A protein surface that mixes exposed backbone, nonpolar side chains and charges of both signs poses a difficult chemical problem, because a binder must fit its shape while compensating each polar group it takes out of water. The site considered here, on a TIGR03618 family F420-dependent PPOX class oxidoreductase from an Actinomycetes bacterium, presents such a mixture across strands, helices and loops.

The target sequence is: MSVMSSTNEKFLAILQGPYTGVLTTLFADGSPQSTPVWFLLDGDDVLFSTTAGAQKLRNIMGDGRATFAVYDPADDMSYVEVRGAIKISEDPTADTRDRIVQKHGYVDGSAFDAQGTQRFTLRLTPTKIIGR

The starting binder is an antibody Fv: VH: QVQLQESGPGLVKPSETLSLTCAVSGYSIIRNDYLGWIRQPPGKGLEWIGSIQGSGSTYYNPSLKSRVTISVDTSKNQFSLKLSSVTAADTAVYYCAGRFKAFGYRENWGQGTLVTVSS VL: QSVLTQPPSVSAAPGQKVTISCSGSSSIMRRFVTSWYQQLPGTAPKRLIYDDNKRASGIPDRFSGSKSGTSATLGITGLQTGDEADYYCGTYDITKGRVFGGGTKLEIK

Computed backbone of the complex, before any changes:
């Protein structure tokens, strides 16, 4: 049984919502970098989309540990934090980008990228999910 | 029912340019499709040569980049490989392959074509 | 030299189980997902496994993938004579692009 499949329904509802969360990755010296991100719940994992050359991609290549925090803006005392490790996959058709932007109501994901942009999928597999 | 088929000369002289075309049938190439070339020397493993998106953006194996050009022609529903200055080391079966947005990005391969570099 | 290392061959009898390993550097194996390909004699490769452990469409569940540390493993149970093929692991290297292992020949005896 995965960590995600045993998570309470309130946390799952937040993770399925069209919200902006914060992904924290680690620099080589262990210091954190936090950036706002869109995301997608995909089975037991949380997906993000990034580009070649992004600092968060370089961070994850050195250390895959990450945390992701997100809250429902209608109830800002409630939030979910997902702790785990990220694996990287090539996303040459930009499928993850397109699925994420579609969740936020956009039809054409290619409008988000300059020509020649190379996309990667970040797959966060939870080791712990907490919140309130 | 996407099908890919390689075509081109099976024999190329050293120092000349290897030129192959991959015809795509059962599907029309679109902007986000990802199309590539992989080769396999006889009795050896697979080597990625490079790829092109339907939009024209290219990605090359750095070990071959100086000799490789990949292009796409959406009006003919084809994409191509040119590999310049060939030697006997370029003798291989050449495969075209694609990941197509309309088919859930499944990886589809052509049957392969042997190209021999010999004088 | 291949970036990913596989044994050159493995063998087993029909109905048995076999595993095929694929190892590489920590920077590749710990961070990037692994795919597995089957190449039947005289045919093009076919992707069996992607994202370390997910089966491609139409692939029976007797094929499985896993990864631990710097080693990925393809598992095949209930071996059939039609499984005799070459098997390749593949991944993505940020500097080299798509990379493949040297291949493993599975012999069914």
């Amino acid at each position: 049984m995965s960590v995600m499949s045993s998570t309470n329904e309130k946390f799952l509802a937040i993770l399925q919502g069209p919200y902006t969360g914060v992904l924290t990755t680690l620099f080589a010296d262990g210091s954190p970098q936090s950036t706002p991100v869109w995301f997608l719940l995909d089975g037991d994992d949380v997906l993000f989309s990034t580009t070649a050359g992004a600092q968060k991609l370089r961070n994850i290549m050195g250390d895959g540990r990450a945390t992701f925090a997100v809250y429902d803006p209608a109830d800002d005392m409630s939030y979910v934090e997902v702790r785990g490790a990220i694996k990287i996959s090539e996303d040459p058709t930009a499928d993850t980008r397109d699925r994420i932007v579609q969740k936020h109501g956009y039809v054409d994901g290619s409008a988000f990228d300059a020509q020649g942009t190379q996309r990667f999928t970040l797959r966060l597999t939870p080791t712990k999910i907490i919140g309130r | 029912q996407v099908q890919l088929q390689e075509s081109g000369p099976g024999l190329v002289k050293p120092s000349e340019t290897l030129s192959l075309t991959c015809a795509v049938s059962g599907y029309s190439i679109i902007r986000n499709d990802y199309l590539g070339w992989i080769r396999q020397p006889p009795g050896k493993g697979l080597e990625w040569i490079g790829s092109i998106q339907g939009s024209g953006s290219t990605y090359y194996n750095p070990s071959l980049k100086s000799r490789v050009t990949i292009s796409v022609d959406t009006s003919k529903n084809q994409f191509s490989l040119k590999l310049s200055s060939v030697t006997a080391a370029d003798t291989a079966v050449y495969y075209c392959a694609g990941r197509f947005k309309a088919f859930g990005y499944r990886e589809n391969w052509g049957q392969g074509t042997l190209v021999t570099v010999s004088s | 030299q291949s970036v990913l290392t596989q044994p050159p061959s493995v063998s087993a009898a029909p109905g048995q189980k076999v595993t095929i390993s694929c190892s590489g550097s920590s920077s590749i194996m710990r961070r990037f997902v692994t795919s597995w390909y089957q190449q039947l004699p005289g045919t093009a490769p076919k992707r069996l496994i992607y994202d370390d452990n997910k089966r491609a469409s139409g692939i029976p569940d007797r094929f499985s993938g896993s990864k631990s540390g710097t080693s990925a493993t393809l598992g095949i149970t209930g071996l059939q004579t039609g499984d005799e093929a070459d098997y390749y692991c593949g991944t993505y290297d940020i500097t080299k692009g798509r990379v493949f292992g040297g291949g493993t020949k599975l012999e069914i005896k």

Residues are numbered sequentially along each chain. All structures and outcomes are computed predictions, plausible but untested by experiment. Each round makes one substitution in the parent, the best design up to that point.

The first round substitutes V to P at light-chain position 33, where valine rests against target S89 and forms a backbone-to-backbone hydrogen bond with target I88. Predicted binding is greatly reduced, and the variant cannot be placed reliably on the target. Proline lacks an amide hydrogen and restricts the backbone, so it probably disrupts the pairing with the target strand.

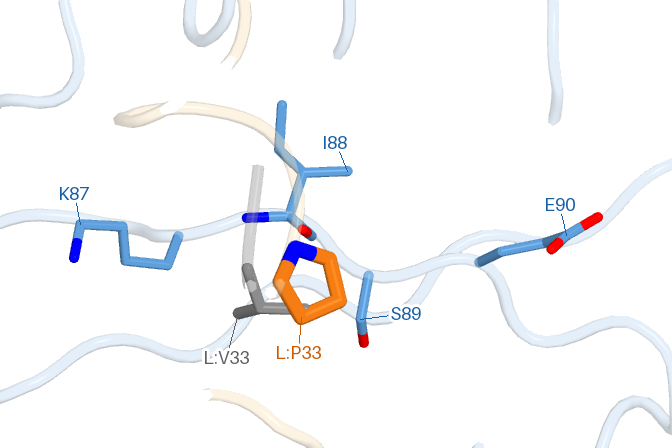
V to P at light-chain position 33, overlaid on the parent's pose near target K87, I88, S89 and E90, with the old side chain gray, the new one orange and target residues blue. Dashes in these pictures mark polar contacts in a single prediction; the description keeps to bonds found in a majority of the models.

Light-chain Y92 lies against target E90 and F120 and hydrogen bonds to target Q118. Substituting Y to A at position 92 reduces predicted binding. Alanine retains only the E90 contact, and heavy-chain Y34 loses its hydrogen bond to that glutamate. New contacts elsewhere, including a salt bridge from heavy-chain K101 to target D95, apparently cannot replace the ring.

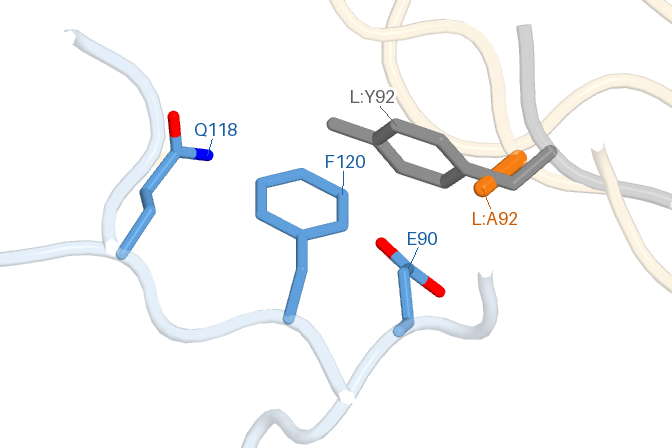
Y to A at light-chain position 92, with target E90, Q118 and F120.

The next substitution is F to Q at light-chain position 32, whose ring sits against target M61 and I88. Predicted binding is reduced. Glutamine only grazes these residues, and although heavy-chain K101 gains contacts with target T93, A94 and D95, a polar amide seems a poor match for the nonpolar patch.

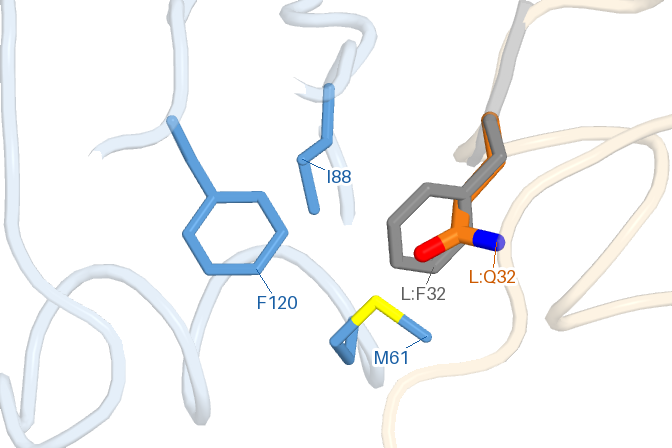
F to Q at light-chain position 32, with target M61, I88 and F120.

The same ring is then removed by F to A at light-chain position 32. The reduction in predicted binding is large, and no dependable bound arrangement emerges. Together, the two variants suggest that target M61 and I88 need a bulky hydrophobic cover.

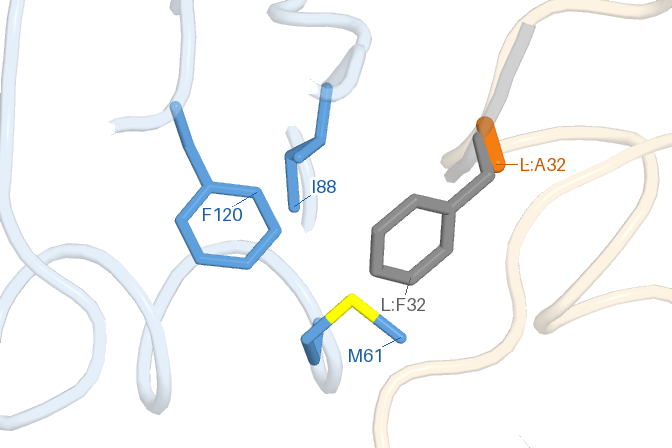
F to A at light-chain position 32, with target M61, I88 and F120.

Light-chain I94 touches target M61 and F120. With I to M at position 94, predicted binding improves, and this variant becomes the parent. Methionine has the same partners, so the contacts alone do not explain the gain, though its longer, flexible side chain may fit them more comfortably.

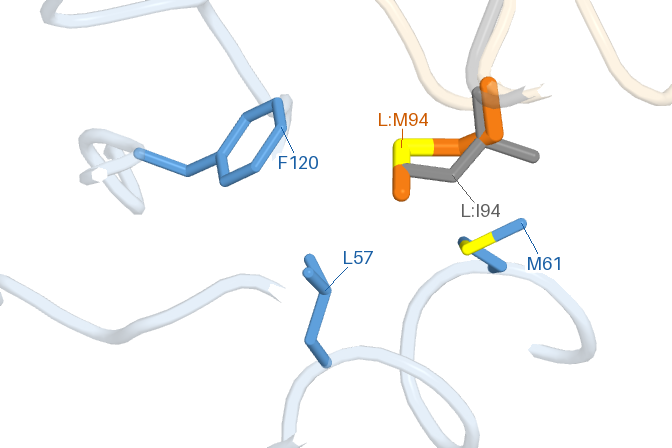
I to M at light-chain position 94, with target L57, M61 and F120.

The following round substitutes D to S at light-chain position 52, where aspartate forms a salt bridge with target K87. This reduces predicted binding. Serine makes no lasting target contact, and light-chain F32 shifts from target M61 toward F120. Loss of the charge pair is the likeliest cause.

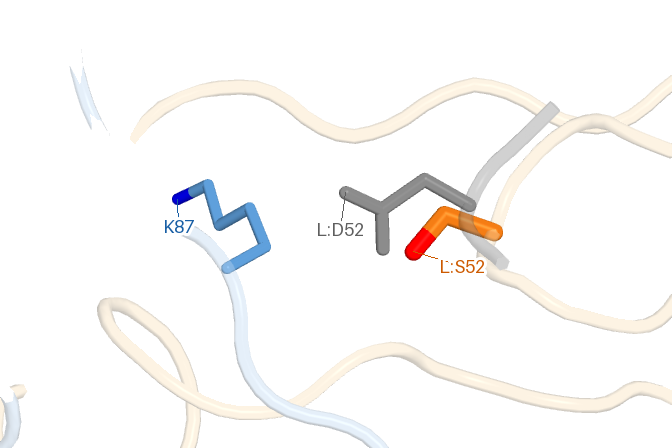
D to S at light-chain position 52, with target K87.

Light-chain R30 only brushes target K87. After R to Y at position 30, predicted binding is essentially unchanged, and the parent is retained. Tyrosine is just as loosely engaged, suggesting that neither side chain contributes much here.

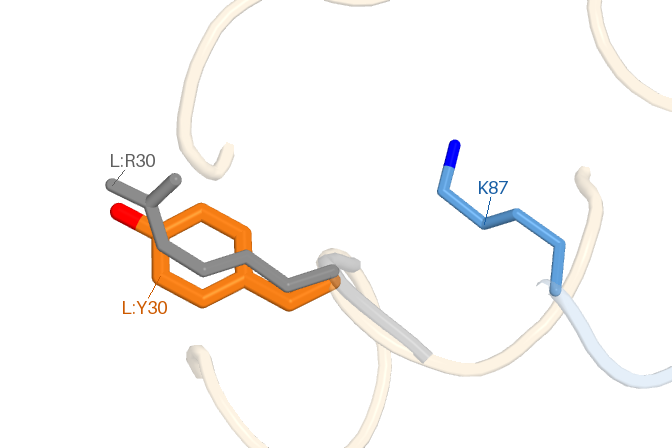
R to Y at light-chain position 30, with target K87.

Heavy-chain R31 makes glancing contact with target S110 and Q115. Substituting R to Y at position 31 leaves predicted binding about the same, so arginine stays. Tyrosine settles against S110, and heavy-chain N32 gains a hydrogen bond to the backbone of target T93, but these additions appear to bring little net benefit.

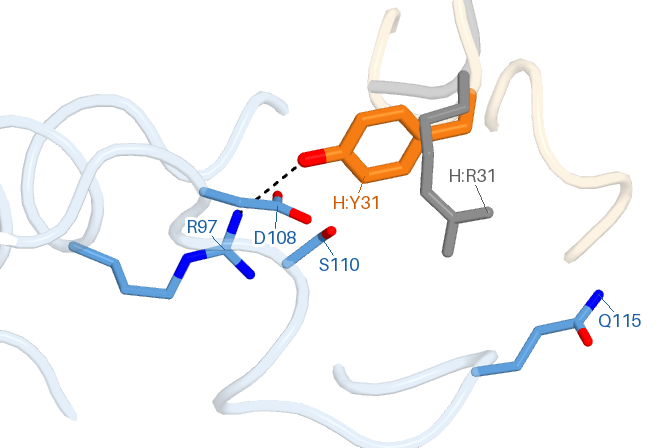
R to Y at heavy-chain position 31, with target R97, D108, S110 and Q115.

Next comes Y to D at heavy-chain position 34, where tyrosine hydrogen bonds to target E90 and leans on target P92. Predicted binding is improved, and the substitution is carried forward. Aspartate keeps the P92 contact but gives up E90, which now forms a salt bridge with light-chain R98. Heavy-chain Y59 also gains a hydrogen bond to the backbone of target G116. The benefit may therefore be indirect, with the smaller residue leaving room for arginine to reach the glutamate.

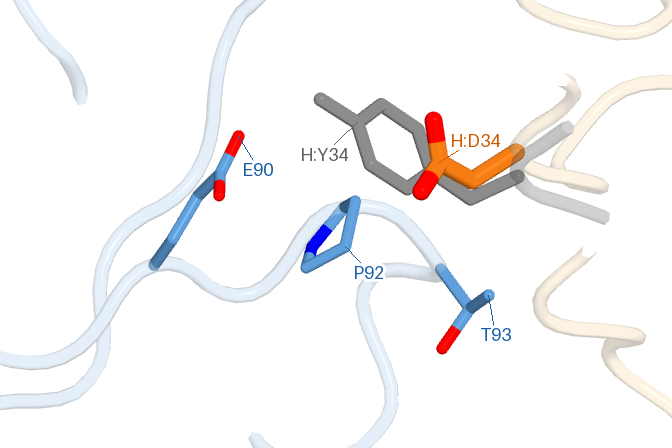
Y to D at heavy-chain position 34, with target E90, P92 and T93.

The arginine now paired with target E90 is itself replaced, by R to F at light-chain position 98. Predicted binding is sharply reduced. Phenylalanine scarcely reaches E90, and the bond from heavy-chain Y59 to target G116 disappears. A neutral ring presumably leaves the carboxylate without the countercharge it needs.

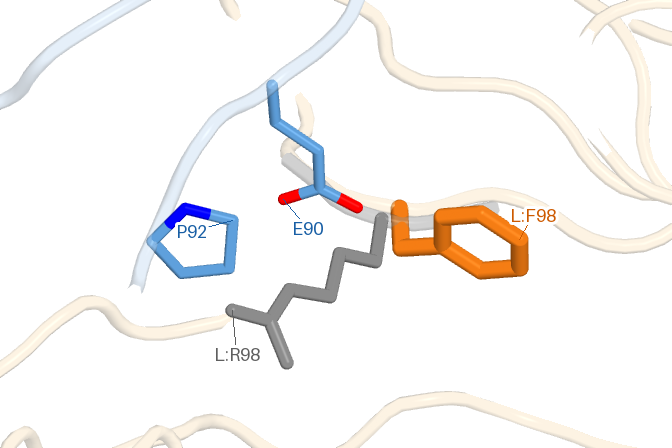
R to F at light-chain position 98, with target E90 and P92.

Y to F at light-chain position 92 removes the hydroxyl from the tyrosine that contacts target E90, F120 and Q118. There is no appreciable change in predicted binding, and the parent keeps tyrosine. Phenylalanine loses the Q118 hydrogen bond but preserves the other contacts. Read alongside the alanine variant, this implies that the ring matters more than its hydroxyl.

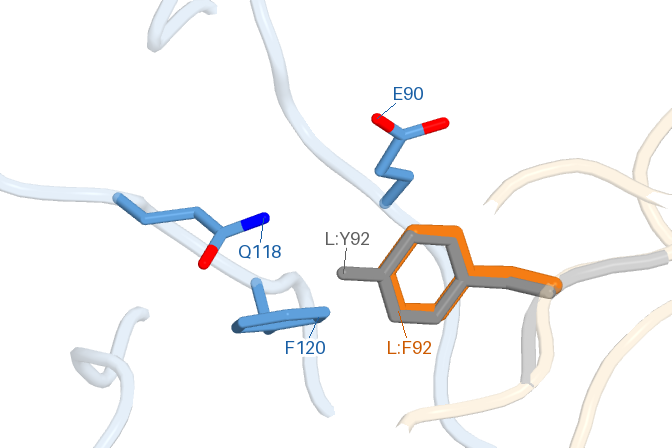
Y to F at light-chain position 92, with target E90, Q118 and F120.

In the current parent, light-chain R31 hydrogen bonds to the backbone of target I60 and M61, lies against target M61 and D63, and pairs its own backbone with that of target I88. Substituting R to A at position 31 improves predicted binding and gives a new parent. Only the backbone bond to I88 remains, so the contacts do not account for the result. Possibly, immobilizing and desolvating the arginine costs more than its interactions return.

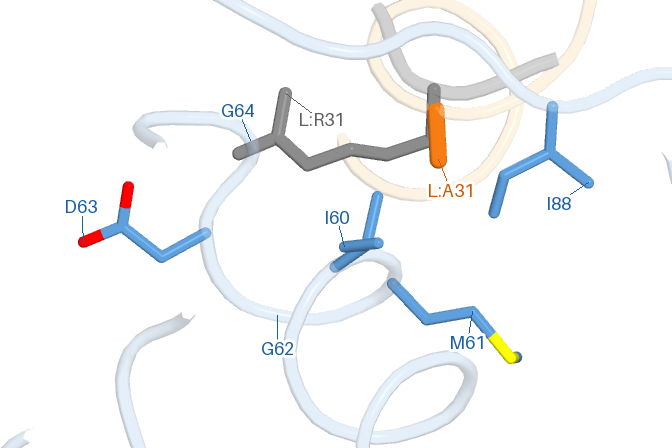
R to A at light-chain position 31, with target I60, M61, G62, D63, G64 and I88.

Heavy-chain R99 rests on target P92. Predicted binding holds roughly steady with R to W at position 99, which is not adopted. Tryptophan touches the same proline, suggesting that either large side chain can supply this contact.

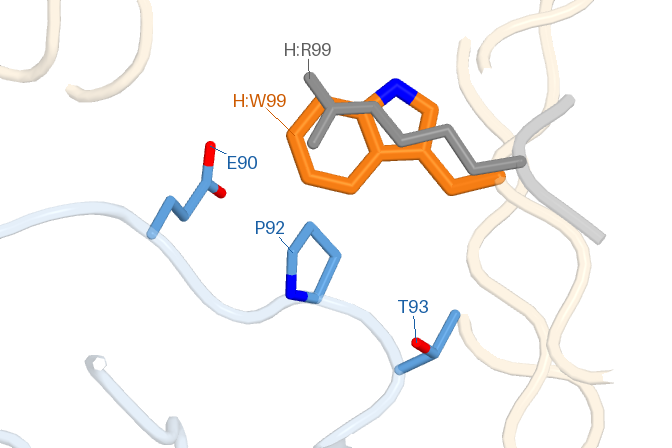
R to W at heavy-chain position 99, with target E90, P92 and T93.

Heavy-chain R31 hydrogen bonds to target S110 in this parent. With R to V at position 31, predicted binding is again effectively unchanged, and the parent stands. Valine has no persistent target contact, which, like the tyrosine result, points to a tolerant position.

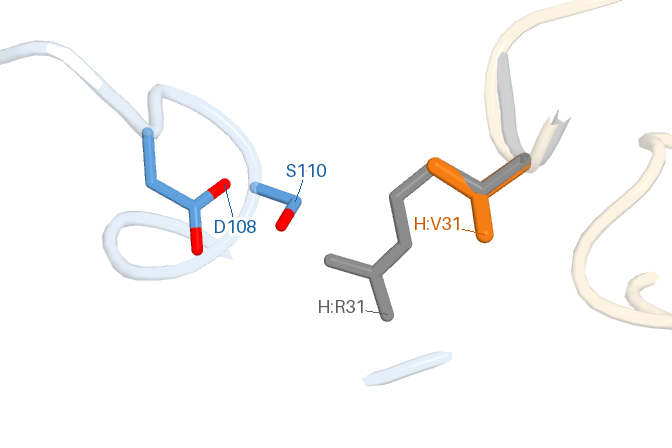
R to V at heavy-chain position 31, with target D108 and S110.

The best design overall combines I to M at light-chain position 94, Y to D at heavy-chain position 34 and R to A at light-chain position 31. Its predicted binding is greatly improved over the start, and its interface is modelled with confidence.

Its sequence is: VH: QVQLQESGPGLVKPSETLSLTCAVSGYSIIRNDDLGWIRQPPGKGLEWIGSIQGSGSTYYNPSLKSRVTISVDTSKNQFSLKLSSVTAADTAVYYCAGRFKAFGYRENWGQGTLVTVSS VL: QSVLTQPPSVSAAPGQKVTISCSGSSSIMRAFVTSWYQQLPGTAPKRLIYDDNKRASGIPDRFSGSKSGTSATLGITGLQTGDEADYYCGTYDMTKGRVFGGGTKLEIK

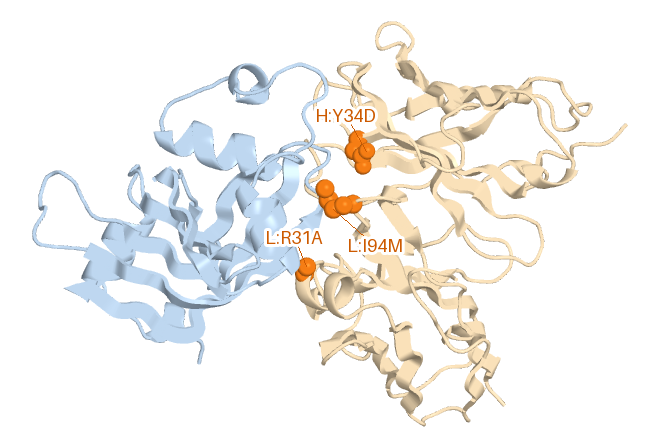
The whole final complex, with the target pale blue, the binder pale orange and side chains that differ from the start as orange spheres.

For this target, the predictions favor a binder that pairs its backbone with target I88 through light-chain positions 31 and 33, with alanine preferred to arginine at 31. They favor hydrophobic cover for target M61, I88 and F120, supplied by light-chain F32, M94 and an aromatic ring at 92. Target K87 and E90 are best met by the opposite charges of light-chain D52 and R98, the latter apparently helped by aspartate in place of tyrosine at heavy-chain position 34. Light-chain position 30 and heavy-chain positions 31 and 99 tolerate the alternatives tried. The changes to avoid in the light chain are proline at 33, a small or polar residue at 32, removal of the ring at 92, and loss of charge at 52 or 98.